# A nanobody against an actinomycete helix-turn-helix protein

The target was a helix-turn-helix domain-containing protein from Actinomycetes.

Target sequence: MAEQQRGRRAIEVGPTGETVAANIKRLRDRRGMTTRQLSGVLERAGRAIPASGITRMEKAERVVTADELTALAAALQVNPSALLLPLKDGPAELIEITGVGQVGAERAWDWMDGEMPIAEIKPGDPTGAILQFQVDARPAGRRLQLGVSDG

Starting nanobody, numbered sequentially: QVQLQESGGGLVQAGGSLRLTCALSERAARMKTTGWFRQPPGKEREFVASLIRTGGVTHYTDSVKGRFTISRDNAENTLYLQMNSLKTEDTAVYYCAAAPRVTFNKASSFDYWGQGTQVTVSS

Structure prediction before any mutation:
Amino acid sequence: MAEQQRGRRAIEVGPTGETVAANIKRLRDRRGMTTRQLSGVLERAGRAIPASGITRMEKAERVVTADELTALAAALQVNPSALLLPLKDGPAELIEITGVGQVGAERAWDWMDGEMPIAEIKPGDPTGAILQFQVDARPAGRRLQLGVSDG
Amino acid sequence: QVQLQESGGGLVQAGGSLRLTCALSERAARMKTTGWFRQPPGKEREFVASLIRTGGVTHYTDSVKGRFTISRDNAENTLYLQMNSLKTEDTAVYYCAAAPRVTFNKASSFDYWGQGTQVTVSS
Repeated sequence: MAEQQRGRRAIEVGPTGETVAANIKRLRDRRGMTTRQLSGVLERAGRAIPASGITRMEKAERVVTADELTALAAALQVNPSALLLPLKDGPAELIEITGVGQVGAERAWDWMDGEMPIAEIKPGDPTGAILQFQVDARPAGRRLQLGVSDG
Repeated sequence: QVQLQESGGGLVQAGGSLRLTCALSERAARMKTTGWFRQPPGKEREFVASLIRTGGVTHYTDSVKGRFTISRDNAENTLYLQMNSLKTEDTAVYYCAAAPRVTFNKASSFDYWGQGTQVTVSS
């Protein structure tokens, strides 16, 4: 894995990348960890990120890859959603998500949980739309089922 | 804490209407799904209607479609069941319920329940 060199132009991150940056710092601070200590945890877990790289991630000056996202979540003892979304859940609160735009915070969390589509559900068959979303988003044992045998 | 309180039950003639109300505590009002179940005399509790908070999606048991409407007043943290064209078969104790997950009609998915309100439909 190449170390980020001095003087490299910062990669532009979108709103989700900014959220990840803020959440890594928030969680590291909550754990009382230095960037060096977090780097050590990641190295022992088999996905090293230098302390300077973690600093640049927290400043949104470095891309966080998918592999790094899961490694950071595990090292910080949270789930990936806790890095990807801000801790907003009020019924009137809005959040910005890369590729989606501004959405309600509660809808964003339901989406991230695999329960609801992020897009507006058209009239006609909203039950079917939710069921189909979950077929695509969740393994069989986690899918909502219409119960005739609801028990 | 999570609390639900039903009201609005009573005696009504067949063909009549009744509106049930469920007062939701702040915690209950934040639950992902709320709904109504009923227990007819001598029978097991059965699903009536549910409402998913994000998106306002409703689901109904077949026997009440077109006659009952579940709705919610978010400002008042109140869930409603408007029951029109009532039949004697609708006689039951009605319960409101809340689930911390998106669900439709499985009673086992609803963790929190009210005490119930009696609806009696006379012929």

All structures and binding changes here were computed predictions, and none was measured.

## The CDR2 and CDR3 loops

In round 1, V57T+T58D+F104L brought a predicted loss of affinity. The binder's Val57 had rested on target Pro126 and Ile130, and its Phe104 on a largely hydrophobic patch. The variant could not be placed reliably, leaving the cause open, so the starting design remained the parent.

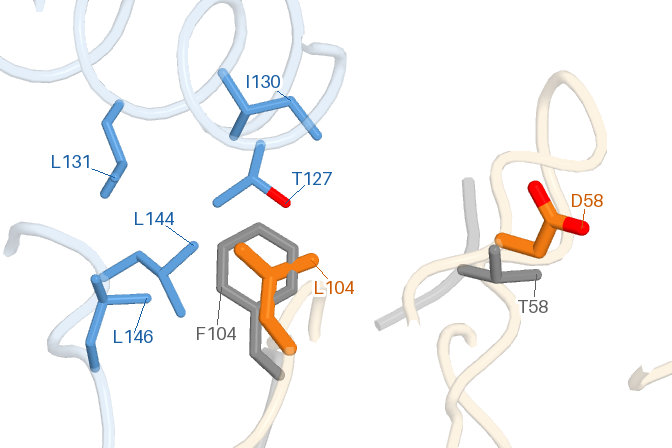
F104L and T58D near target Thr127, Ile130 and Leu131, with old side chains gray, new ones orange and target residues blue. These views use one predicted model apiece and draw its polar contacts as dashes; the text counts only contacts that most of the models share.

When the binder took on R101H+F104L in round 2, its predicted engagement was enhanced. In CDR3, Arg101 had only grazed target Glu115, whereas histidine packed and hydrogen-bonded there. Leu104 gave up target Ile130 and Leu131, while binder Lys106 gained a hydrogen bond to target Gln145. Neither substitution could be credited alone, and both entered the parent.

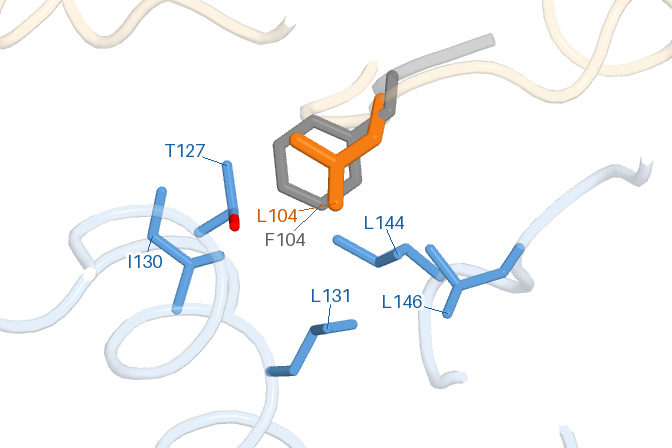
F104L beside target Thr127, Ile130, Leu131, Leu144 and Leu146.

Modelled binding after G55Q+K106A+S109E, in round 3, improved. Where the binder's Gly55 had offered almost nothing, glutamine packed against target Arg107, Met116 and Ile121 and hydrogen-bonded to nearby backbone. Binder Ala106 lost lysine's bond to target Gln145, but Glu109, replacing an idle serine, bonded to that residue's backbone. These new polar links plausibly helped, and all three substitutions were carried forward.

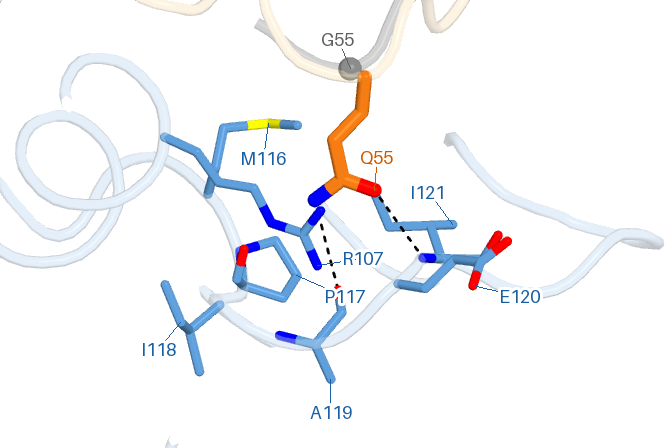
G55Q beside target Arg107, Met116 and Ile121.

Round 4 tried H59Y+V102Y, which sharply lowered predicted affinity. The binder's His59 had hydrogen-bonded to target Thr127, and its Val102 had sat against target Glu115 and Met116. Larger rings may have crowded these sites, but no dependable complex emerged to show it. The parent stood.

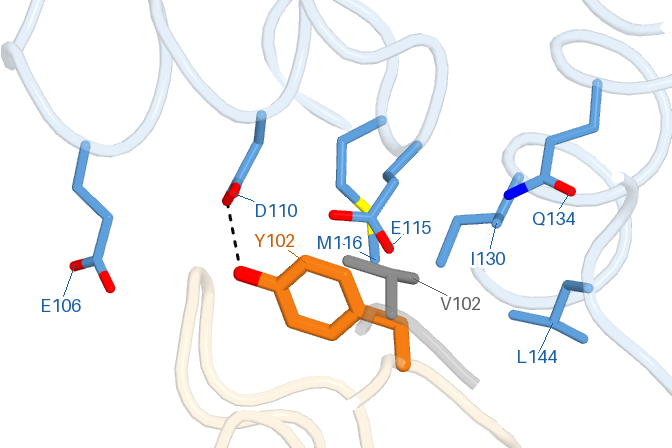
V102Y near target Glu115, Met116 and Ile130.

With Q55G+V102I+A106P in round 5, computed binding fell far below the parent's. Glycine removed the side chain linking CDR2 to the target backbone, isoleucine enlarged binder position 102, and proline constrained CDR3. Without a credible pose, their effects could not be separated.

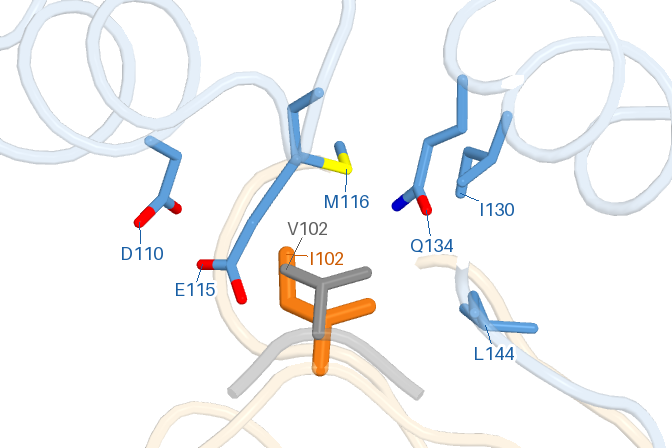
V102I near target Glu115, Met116 and Leu144.

Round 6, I52L+T54Y+A106N, gave a large predicted loss. The binder's Ile52 had touched target Met116, and its Thr54 had nestled against the target helix at Glu106 and Arg107. Tyrosine might have been too bulky there, though the placement was again uncertain. Nothing was kept.

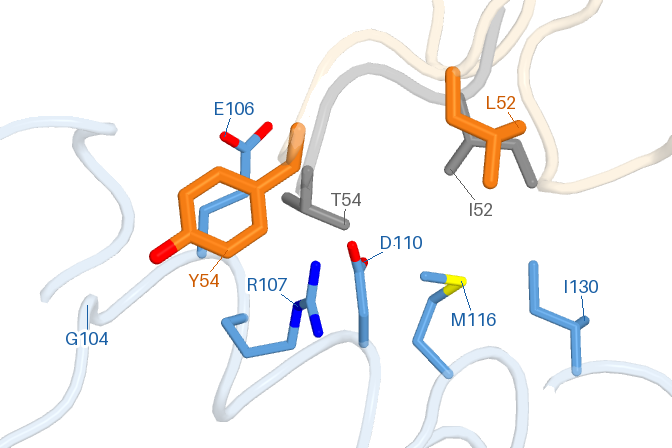
T54Y and I52L near target Glu106, Arg107 and Met116.

Given A106V+E109Y in round 7, the binder was expected to engage less well than the parent. Its Val106 only brushed target Gln145 and Leu146, where alanine had packed. Its Tyr109 lost glutamate's contact with target Leu144 and the bond to the Gln145 backbone, suggesting that a ring was a poor replacement for that polar link.

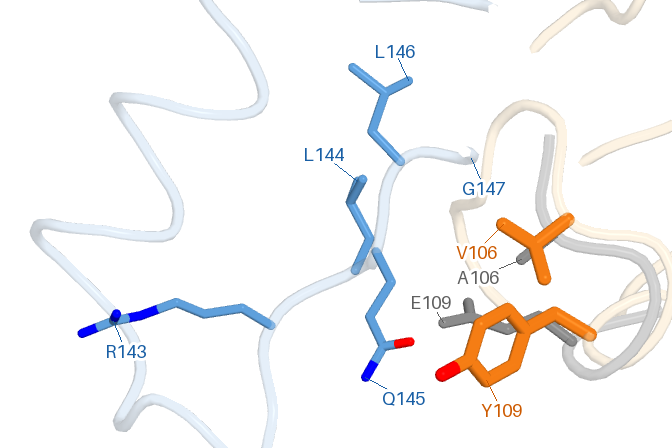
A106V and E109Y beside target Leu144, Gln145 and Leu146.

## Binder position 54 and the target helix

Predicted binding after T54F, in round 8, deteriorated. Phenylalanine reached target Met116 but surrendered threonine's contacts with target Glu106 and Asp110. In CDR1, salt bridges from binder Arg30 to target Glu106 and binder Lys32 to target Asp113 also disappeared, as though the ring had nudged the nanobody aside. Threonine stayed.

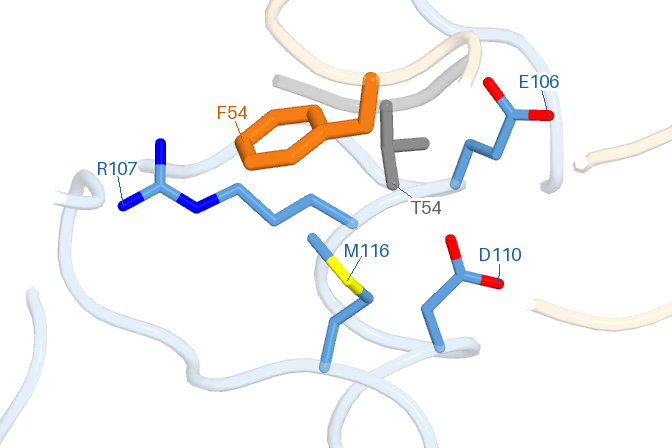
T54F beside target Glu106, Arg107, Asp110 and Met116.

Round 9 tried T54V, which raised predicted affinity. Valine, shaped like threonine but lacking its hydroxyl, preserved the packing on target Glu106 and Arg107. Binder Gln55 took over the hydrogen bond to target Asp110, releasing its backbone bonds to target Pro117 and Ile121. Compact shape apparently mattered more here than the hydroxyl, and Val54 joined the parent.

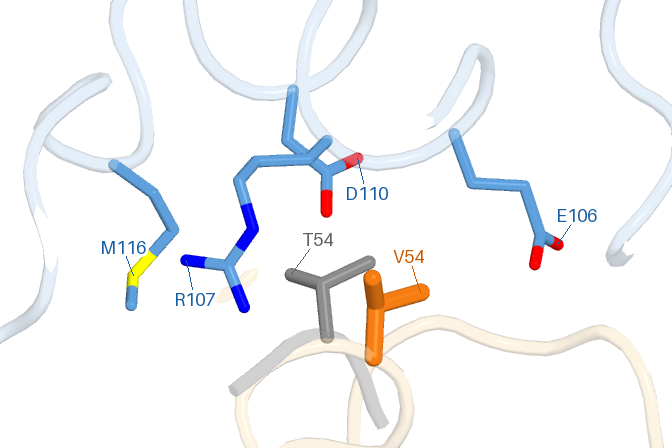
T54V beside target Glu106, Arg107 and Asp110.

## Around target Met116 and the Leu144 loop

For N105D in round 10, computed binding stayed about level with the parent's. The binder's aspartate, like its asparagine, hydrogen-bonded to the backbone of target Gly147, so the added charge seemed to matter little. Asparagine was retained.

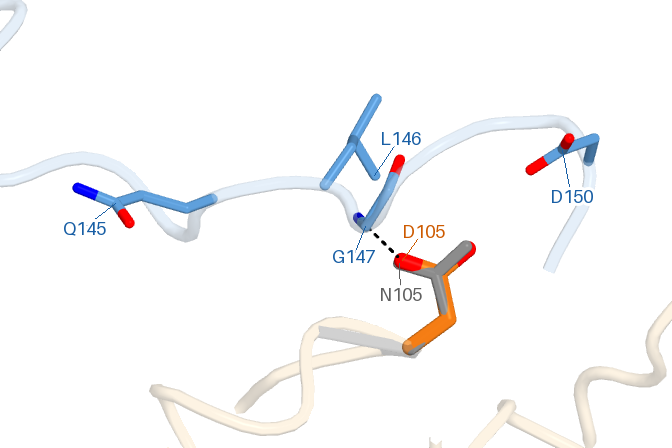
N105D beside target Gln145, Leu146 and Gly147.

In round 11, V57I+L104F produced a predicted loss of affinity. The binder's restored Phe104 added contacts with target Ile130 and Leu146, but its Ile57 lost Ile130, and its Ile52 left target Met116. Broader contact in CDR3 may not have offset poorer seating of CDR2. The parent was unchanged.

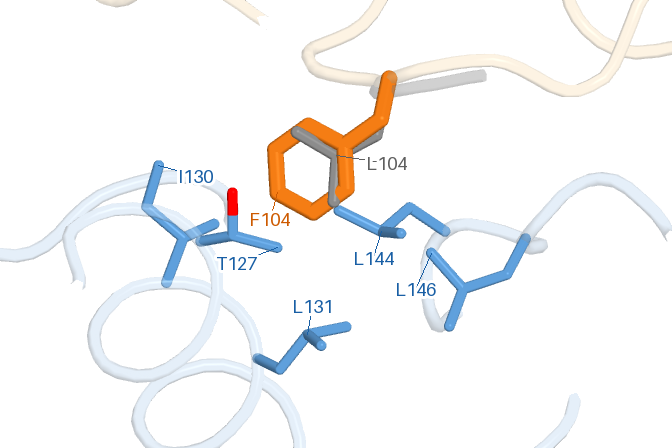
L104F beside target Thr127, Ile130, Leu131, Leu144 and Leu146.

Once the binder took on I52F+Q55N+N105A in round 12, its predicted engagement was severely impaired. The substitutions added bulk beside target Met116, shortened the side chain reaching target Asp110, and removed the amide facing target Gly147. No trustworthy pose showed which mattered, and none was adopted.

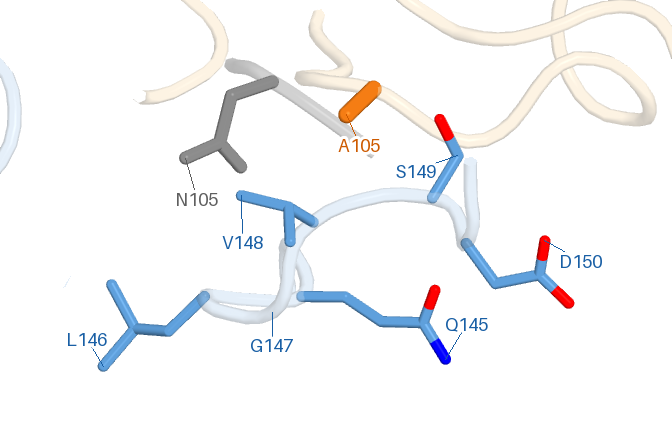
N105A near target Leu146 and Gly147.

Modelled binding after V57I+V102I, in round 13, fell below the parent's. Binder Ile102 kept valine's contacts, while Ile57 traded target Ile130 for Ile121. As in round 11, binder Ile52 lost target Met116, hinting that the extra carbon at position 57 unsettled CDR2.

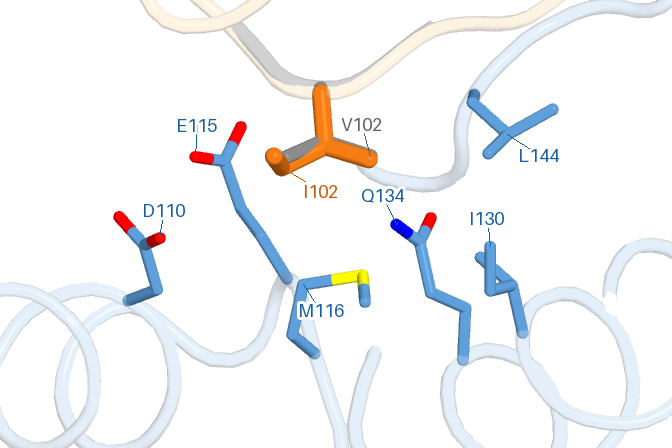
V102I beside target Glu115, Met116 and Ile130.

Round 14 tried Q55F+E109G, which greatly lowered predicted affinity. The binder's Phe55 packed on target Arg107, Met116 and Ile121 but could not hydrogen-bond to Asp110. Its Gly109 let go of target Leu144 and Gln145. Losing a polar anchor in each loop probably outweighed the added packing, and the parent stood.

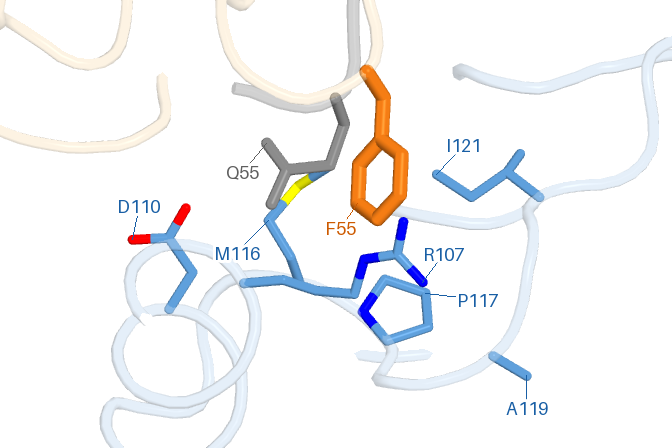
Q55F beside target Arg107, Asp110, Met116 and Ile121.

For V102L in round 15, computed binding dropped far below the parent's. The binder's leucine reached target Leu144 but lost valine's backbone hydrogen bond to target Glu115. Binder His101 also lost its bond to Glu115, and Lys32 its salt bridge to target Asp113. The longer side chain seemingly displaced this whole polar cluster.

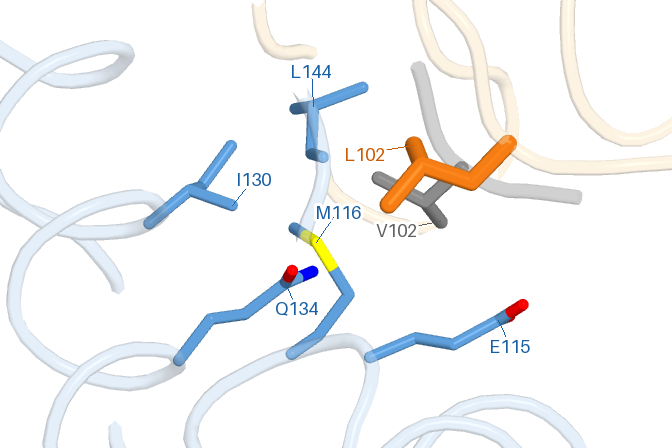
V102L beside target Glu115, Met116 and Leu144.

Round 16, V102I+T103N+N105T, meant a large predicted loss. The binder's Ile102 and Thr105 preserved their predecessors' hydrogen bonds, and position 103 remained peripheral. However, binder His101 left target Glu115 and Leu104 left target Leu131, suggesting a shift in CDR3 that the local contacts did not explain. The variant was dropped.

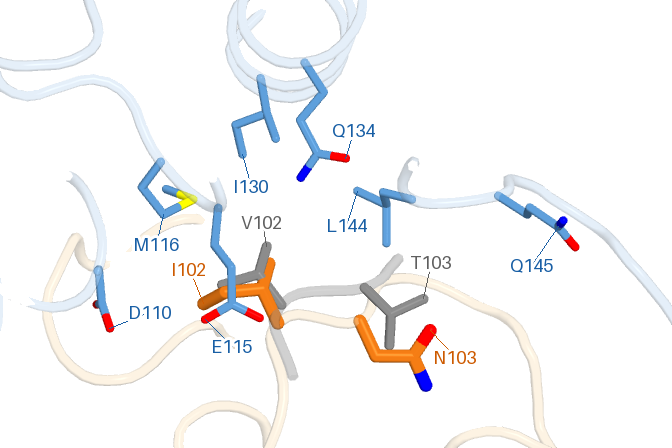
V102I and T103N near target Glu115, Met116 and Leu144.

With H101R+L104V+N105H in round 17, the binder was expected to engage far less well than the parent. Its Arg101 scarcely reached target Glu115, despite their opposite charges. Its shorter Val104 abandoned target Thr127, Leu131 and Leu144 for Leu146, and its His105 lost the bond to target Gly147. Any of these losses could have contributed.

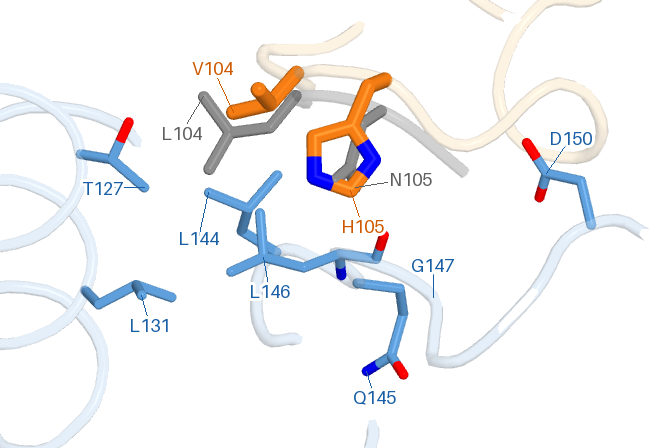
L104V and N105H near target Thr127, Leu131, Leu146 and Gly147.

## The acidic edge

Predicted binding after R30E+R53N, in round 18, deteriorated. The binder's Arg30 and Arg53 had formed salt bridges with target Asp89 and Glu106, respectively, and neither replacement held a lasting contact. Binder Gln55 also swapped target Asp110 for backbone partners. This acidic surface appeared to favor positive charge, and both arginines stayed.

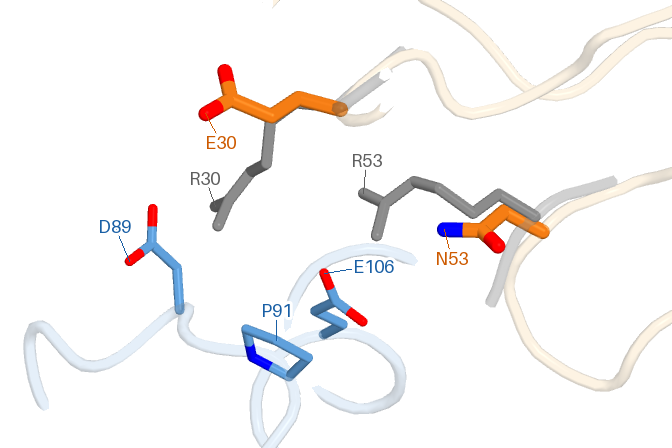
R30E and R53N near target Asp89, Pro91 and Glu106.

## The whole interface

The best design was the parent established in round 9, carrying T54V+G55Q+R101H+F104L+K106A+S109E. Its predicted binding was far better than the starting design's, with moderate confidence in the modelled interface.

Final sequence: QVQLQESGGGLVQAGGSLRLTCALSERAARMKTTGWFRQPPGKEREFVASLIRVQGVTHYTDSVKGRFTISRDNAENTLYLQMNSLKTEDTAVYYCAAAPHVTLNAASEFDYWGQGTQVTVSS

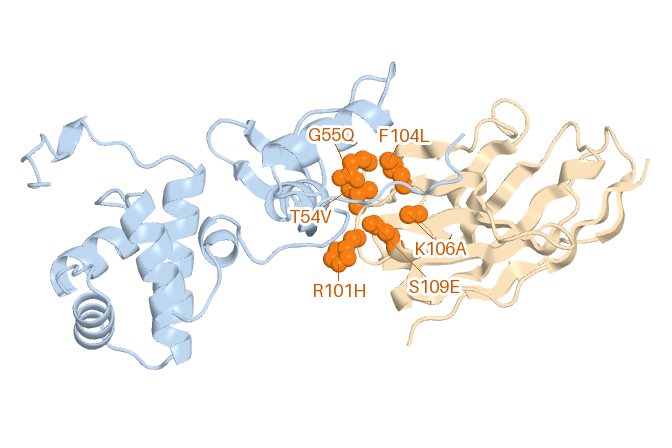
The final complex, with the target pale blue, the binder pale orange and side chains that differ from the start as orange spheres.

The predictions favored positive side chains at binder positions 30, 32 and 53, facing target Asp89, Glu106, Asp110, Asp113 and Glu115. They favored compact valines at binder positions 54, 57 and 102, with Ile52 against target Met116 and Leu104 against target Thr127, Leu131 and Leu144.

Hydrogen bonds completed the preferred interface: binder Gln55 to target Asp110, His59 to Thr127, His101 to Glu115, and Glu109 to the Gln145 backbone. Either asparagine or aspartate served at binder position 105, facing target Gly147. Several of these preferences rested only on combined substitutions.

The clearest things to avoid, judging from single substitutions, were phenylalanine at binder position 54 and leucine at 102. Each gained a hydrophobic contact, lost polar ones and lowered predicted affinity.